# Antibody variants against a DUF4258 domain-containing protein

The surface this antibody covers lies on a bacterial DUF4258 domain-containing protein. It consists of a helix near the C-terminus, where glutamates and lysines alternate with hydrophobic side chains, together with the loops at either end and a short loop from earlier in the chain.

Target sequence: MKLPKNREKISWTKHSKRKMRQYQLSEKRVLRILRHPDRTEEGIAPGTTASMEITGTKKHPTEAWVMYLLLKKPKGIKIISAWRYPGRTPAGERPIIPEDTLEELEKLMKLDII

Starting antibody Fv: VH: QVQLQESGPGLVKPSETLSLTCTVSGFILPSDHLHWVRQAPGKGLEWLGVIAYSGRTVYNTPFTSRLTISVDTSKNQFSLKLSSVTAADTAVYYCARQDSSSPIHWGQGTLVTVSS VL: EIVLTQSPDFQSVTPKEKVTITCRASQSVHLFLHWYQQKPDQSPKLLIKHATFLLSGIPSRFSGSGSGTDFTLTINSLEAEDAATYYCQQAYSKPDTFGQGTKLEIK

Computed backbone of the complex, before any changes:
Amino acid sequence: MKLPKNREKISWTKHSKRKMRQYQLSEKRVLRILRHPDRTEEGIAPGTTASMEITGTKKHPTEAWVMYLLLKKPKGIKIISAWRYPGRTPAGERPIIPEDTLEELEKLMKLDII
Amino acid sequence: QVQLQESGPGLVKPSETLSLTCTVSGFILPSDHLHWVRQAPGKGLEWLGVIAYSGRTVYNTPFTSRLTISVDTSKNQFSLKLSSVTAADTAVYYCARQDSSSPIHWGQGTLVTVSS
Amino acid sequence: EIVLTQSPDFQSVTPKEKVTITCRASQSVHLFLHWYQQKPDQSPKLLIKHATFLLSGIPSRFSGSGSGTDFTLTINSLEAEDAATYYCQQAYSKPDTFGQGTKLEIK
């Protein structure tokens, strides 16, 4: 996708920063995944999108996932979570979402944030 | 340990307002969600509503005109008011707390009977 | 509003047998489905959250599976203390809703 040129339009939740630290995913890496995803999944929670980049090696492929919201007022992108999966998600199967990300999503839905 | 305890009158007359209080103790972290759920005798669980940390409330559709959920942070309590009650409102009422990373903590429940 | 329909409503079960309880949602709830156990005169107890995640302290004979609209709770060798009513609950869309319950009794 095309990213906004003004990086002030990109916000990072506390949860996303913690997950990025846990999985050693830089902001640069996350933004690259958003620009050029190998796979995108919509609607895991209302209004959310998850984009993926294939990582690792040909022999041992892995995945890096980023979950985000597209904001309208003001227009922007909110990064909700990011994680690594130590294998490949088969075509037609949805990604395995970390339990703490599912908990954060449920919290956000109950607080009417998403 | 987090504990929740429902309190209030066990008997309410038809057409009056049912009023319950949930006292939370052992609270160390901010509460994310505070729920009320009820269960009529011999029946299943019915979600009534939730109050978020922001004070925003969401009520189950049948209760939008009769139900108020509120929080008194100075007393570490939250409350339920249900107006214009009938016999159909007889139930065990549960309060429950959910935070972002823990299982839901339930009170023990309190039976409220609506009878003349 | 999302309706959850459990099956069966009631089951009489012999100890040590495998028990399967299903929950079907009227529209997709993705993974935002939880399973509760309720014994007589007790508060509901959360067993499994997000379809498959077994809570700490819950015996490993309990498991959950499914996503979207079709979910299953399995007890893989029933014990006498498992006699209870079981509820599924969705937390995807407001209002939160519960299934009608499945009562298990020991034969």

Heavy-chain residues carry the prefix H:, light-chain residues carry L:, and target residues have no prefix. Numbering runs sequentially along each chain and follows no antibody scheme. All structures and binding changes here are computed rather than measured, and reflect how a structure prediction model rates each variant's interface. Each round mutates the best design so far, called the parent.

Round 1. H:R56K + L:L55Q is predicted to bind more tightly and becomes the parent. In CDR-H2, the arginine's salt bridge with D112 gives way to a lysine that lies against L111 and hydrogen-bonds to its backbone. L:55 has no lasting target contact in either form. Elsewhere, H:V50 comes to touch K110 and L:Y92 reaches M109. The gain may come from a better fit around the helix end, but neither mutation is tested alone.

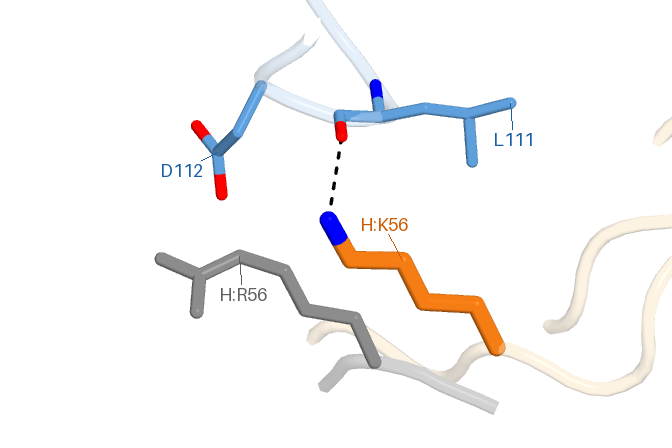
H:R56K beside L111 and D112, with the old side chain in gray, the new one in orange and target residues in blue. Only one of the repeated predictions is pictured each time, with dashes for its possible hydrogen bonds; the discussion ignores those that don't recur across predictions.

Round 2. L:D96Y ranks about level with the parent, which stays. The CDR-L3 aspartate forms a salt bridge with K110, whereas tyrosine rests against that lysine. Packing may make up for the lost charge pair, even though H:V50 no longer packs against K110, nor H:K56 against L111.

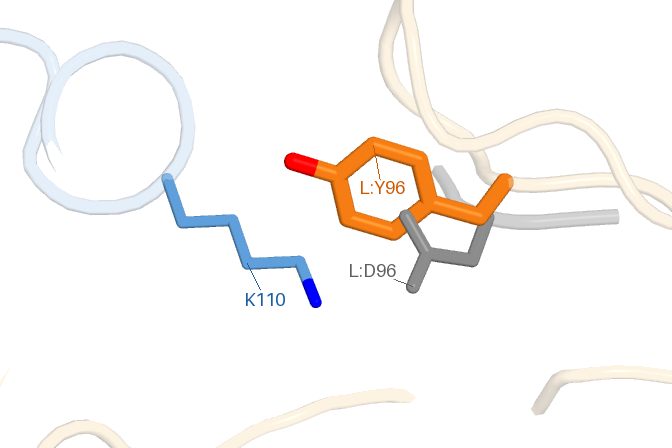
L:D96Y next to the target's K110.

Round 3. H:V58L + L:H30G leaves predicted binding essentially unchanged and is not kept. H:V58 only grazes K110, and L:H30 in CDR-L1 only brushes G43, I44 and R94. Neither replacement holds a contact, which suggests that these two side chains contribute little in this parent.

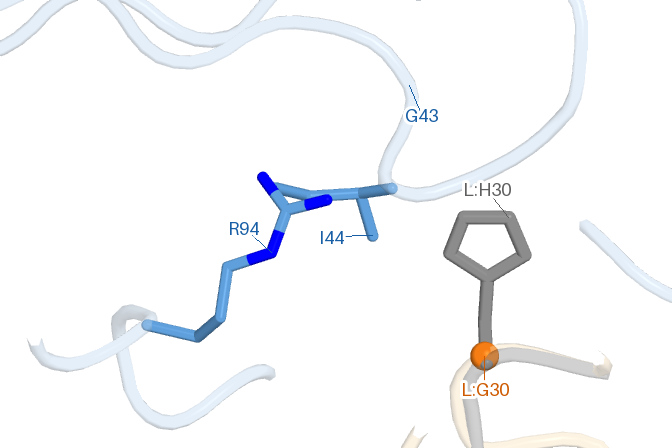
L:H30G with target residues G43, I44 and R94.

Round 4. With L:H34N, the design ranks far worse, so the histidine stays. It hydrogen-bonds to E106 in the middle of the helix. Asparagine can also donate a hydrogen bond, but it is shorter and may not reach the glutamate. This is an inference from the parent, since the variant cannot be placed reliably on the target.

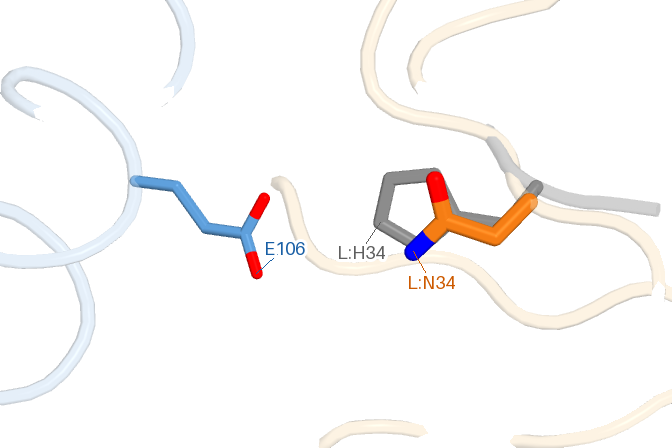
L:H34N and the target's E106.

Round 5. L:K49N is predicted to bind more weakly and is dropped. Although it belongs to the framework, this lysine forms a salt bridge with E103 in the parent. The variant's binding geometry is uncertain, but a short, neutral asparagine is plausibly a poorer partner for this acidic part of the helix.

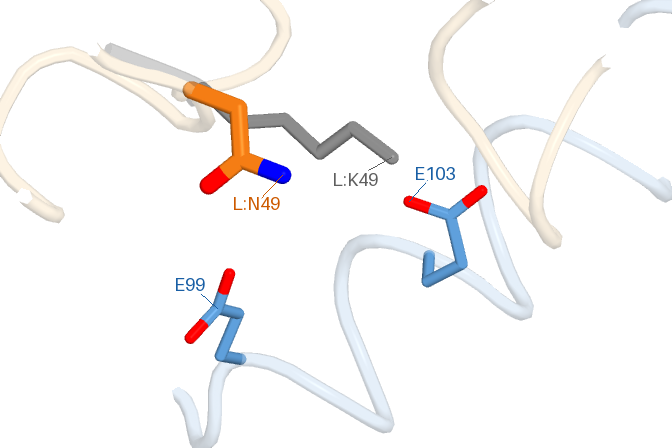
L:K49N near E99 and E103, with the variant overlaid on the parent's pose.

Round 6. H:K56E + L:D96E ranks far below the parent and is discarded. In the parent, H:K56 engages L111 and L:D96 pairs with K110, while the variant has no dependable modelled arrangement. Glutamate at H:56 could be repelled by nearby D112, and the longer acid at L:96 could fit poorly. Either or both may be responsible.

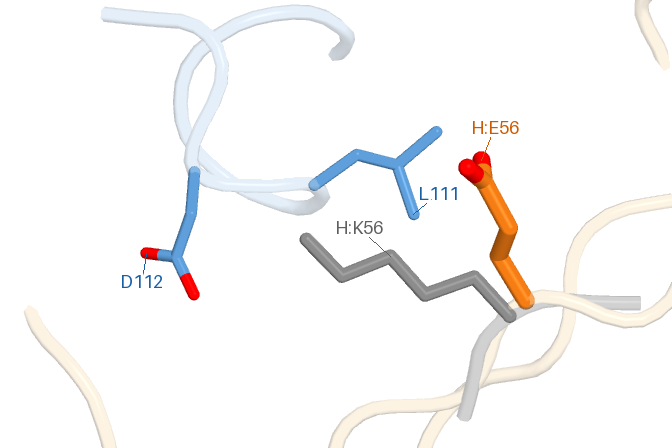
H:K56E alongside L111 and D112.

Round 7. Predicted binding is much weaker with H:S100D, and the parent stands. This CDR-H3 serine sits against K107, so an aspartate might seem a natural partner. However, E103 and E104 are also close and may repel it. The variant's position is too uncertain to confirm that explanation.

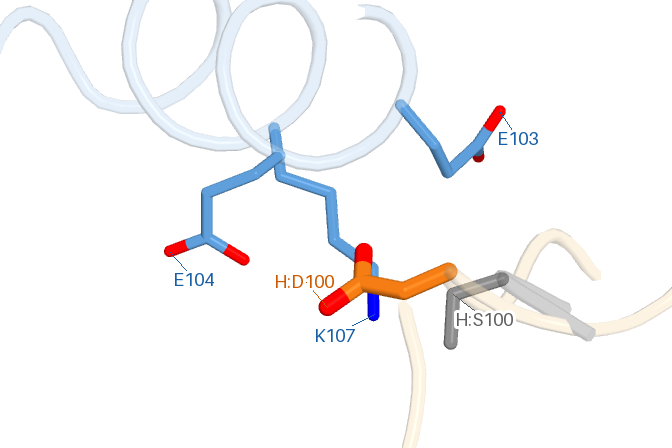
H:S100D near E103, E104 and K107, with the variant superimposed on the parent's pose.

Round 8. L:H30S ranks better and is carried forward. Where histidine makes only glancing contact with G43, I44 and R94, serine forms a hydrogen bond to the backbone of I44. A small polar side chain appears to suit this loop better than the bulkier ring.

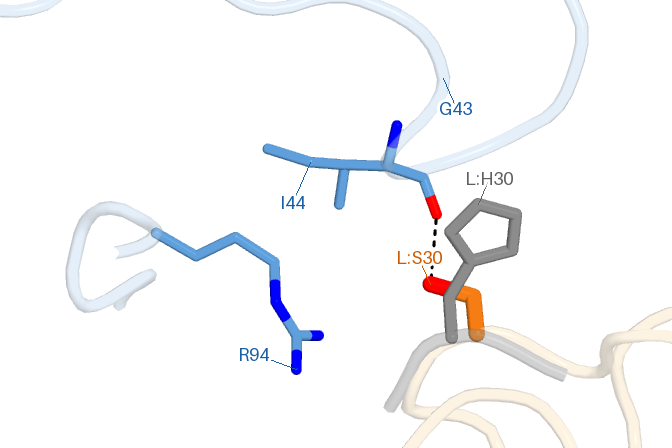
L:H30S beside G43, I44 and R94.

Round 9. H:S31D + H:K56R is predicted to bind more tightly, making it the new parent. In CDR-H1, a serine with no stable contact becomes an aspartate linked to K107 by a backbone hydrogen bond. H:K56 by now only skims D112, and the restored arginine lies against L111 and hydrogen-bonds to its backbone. Both sites gain contacts, so the credit cannot be assigned to one, and rounds 1 and 9 do not settle whether lysine or arginine is preferable.

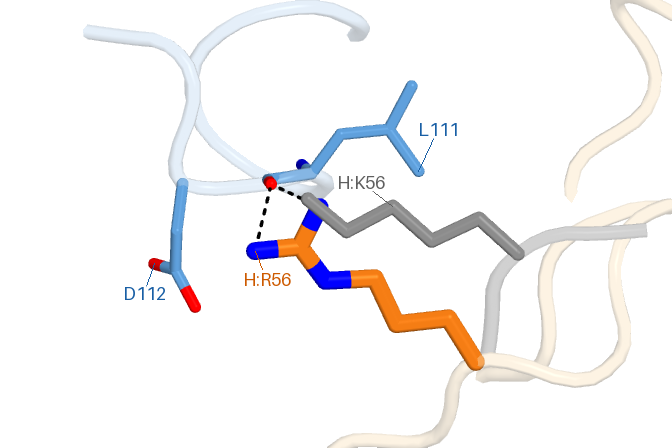
H:K56R with target residues L111 and D112.

Round 10. H:H35E improves the ranking and joins the parent. Histidine already touches K110, and glutamate keeps that contact while adding a salt bridge, the likely source of the gain. Neighboring contacts shift too: H:V50 meets L111 as H:H33 leaves it, H:R56 adds a hydrogen bond to the D112 backbone, and H:Q98 lets go of E103.

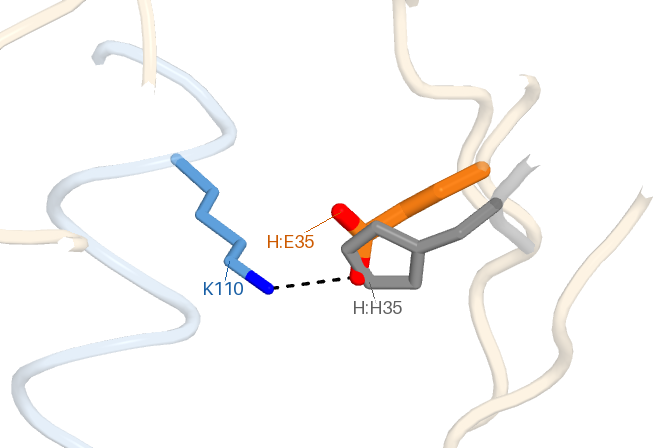
H:H35E next to the target's K110.

Round 11. L:F32G + L:K94V is predicted to bind far more weakly and is set aside. The CDR-L1 phenylalanine nestles among A45, L102, L105, E106 and M109, and glycine keeps none of those contacts. In CDR-L3, valine touches K110 but gives up the lysine's salt bridge with D112 and its hydrogen bond to the M109 backbone. Losing the ring probably leaves a hydrophobic gap, although that cost cannot be separated from the lost polar bonds.

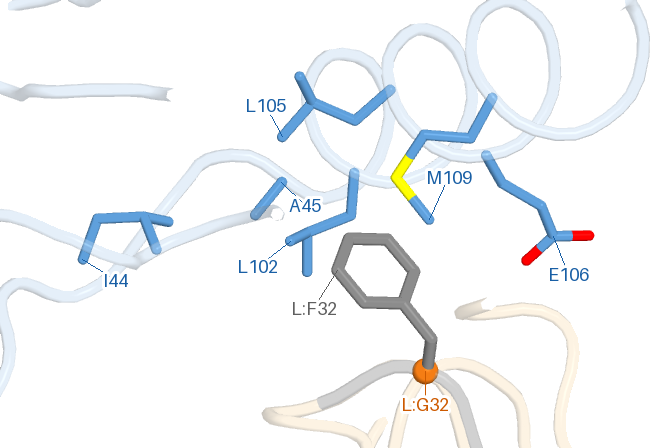
L:F32G among I44, A45, L102, L105, E106 and M109.

Round 12. H:D32F + L:F32D ranks much worse, leaving the parent in place. H:D32 has no regular target contact, while the light-chain mutation puts a charge where the ring meets a largely hydrophobic patch. Burying an acid there should be costly. Still, no trustworthy pose emerges, and the new heavy-chain phenylalanine could also disturb CDR-H1.

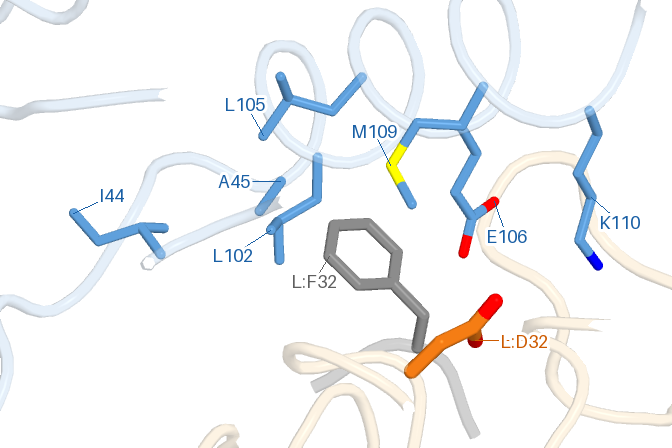
L:F32D with I44, A45, L102, L105, E106, M109 and K110.

Round 13. L:L31Y makes little difference to the ranking and is not adopted. Leucine contacts R94 and L102. Tyrosine keeps both, reaches I44 and I97, and hydrogen-bonds to the backbone of P95. The contacts do not explain why this wider footprint brings no gain.

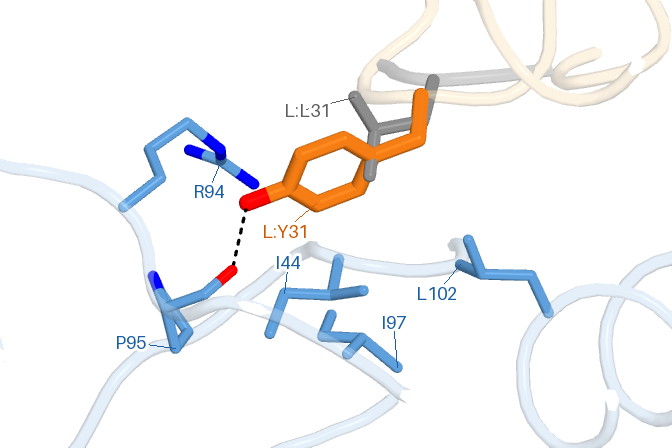
L:L31Y amid I44, R94, P95, I97 and L102.

Round 14. L:L31V + L:D96Y is predicted to bind about as tightly as the parent, which is retained. Valine holds on to L102 but loses R94. At L:96, tyrosine leans on K110, which the aspartate now hardly reaches. Elsewhere, H:D31 gains a salt bridge with K14. Together with rounds 2 and 13, this suggests that both mutated positions tolerate some variation.

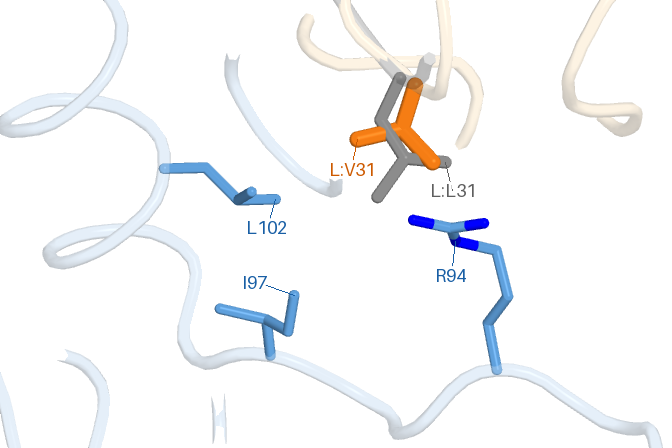
L:L31V beside R94, I97 and L102.

Round 15. H:V58L + L:S30G ranks far worse and is rejected. Leucine at H:58 touches I113 in place of the valine's partners L111 and D112, and glycine at L:30 loses the hydrogen bond to I44. The same two replacements make no clear difference in round 3. A likely reason is that the present parent has firmer contacts at both sites, and so has more to lose.

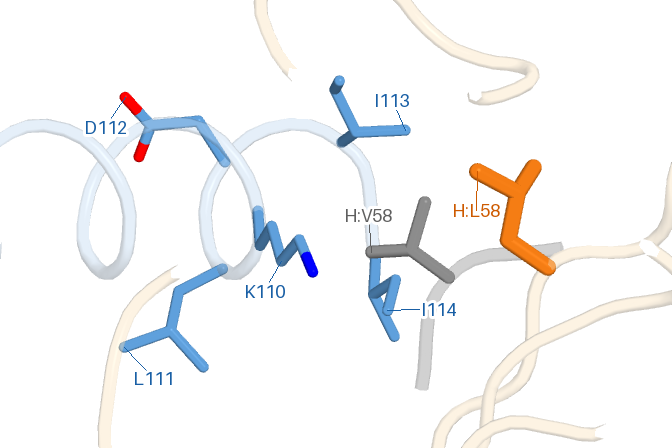
H:V58L with K110, L111, D112, I113 and I114.

The best design overall is the one from round 10. It carries H:S31D + H:H35E + L:H30S + L:L55Q, with H:56 back at its starting arginine. It ranks far better than the start, and its interface is predicted with confidence.

Final antibody Fv: VH: QVQLQESGPGLVKPSETLSLTCTVSGFILPDDHLEWVRQAPGKGLEWLGVIAYSGRTVYNTPFTSRLTISVDTSKNQFSLKLSSVTAADTAVYYCARQDSSSPIHWGQGTLVTVSS VL: EIVLTQSPDFQSVTPKEKVTITCRASQSVSLFLHWYQQKPDQSPKLLIKHATFLQSGIPSRFSGSGSGTDFTLTINSLEAEDAATYYCQQAYSKPDTFGQGTKLEIK

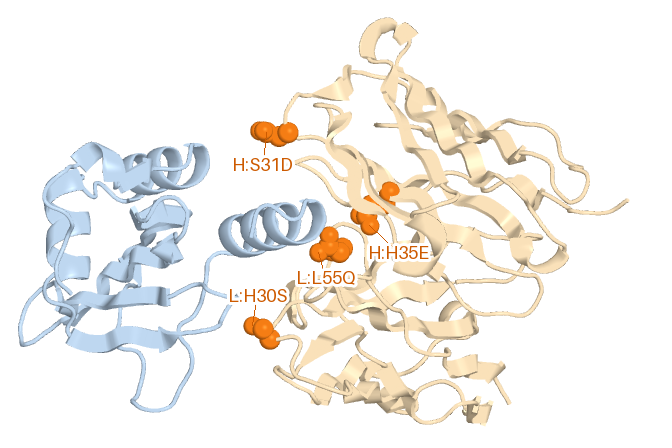
The whole final complex, with the target in pale blue, the antibody in pale orange and side chains that differ from the start as orange spheres.

The predictions favor a binder that matches the changing chemistry along the target helix. On the hydrophobic patch around L102, L105 and M109, they favor a large nonpolar side chain such as L:F32, although its replacements are tested only alongside other mutations. For the glutamates, they favor histidine at L:34 facing E106 and lysine at L:49 near E103, with L:H50 also hydrogen-bonding to E99 and E106. K110 is well served by glutamate at H:35, and the I44 backbone by a small hydrogen-bonding serine at L:30. In the best model, H:D31 meets K107, while H:V50, H:A52, H:R56, H:V58 and L:K94 surround L111 and D112 with compact hydrophobic groups and positive charges.

Tyrosine at L:31 or L:96 is tolerated but brings no predicted benefit. The predictions argue against asparagine at L:34 or L:49 and against aspartate at H:100. On the less direct evidence of paired mutations, they also discourage glycine or an acid at L:32, acids at H:56 and L:96 both as glutamate, and giving up the contacts of L:S30 and H:V58 together.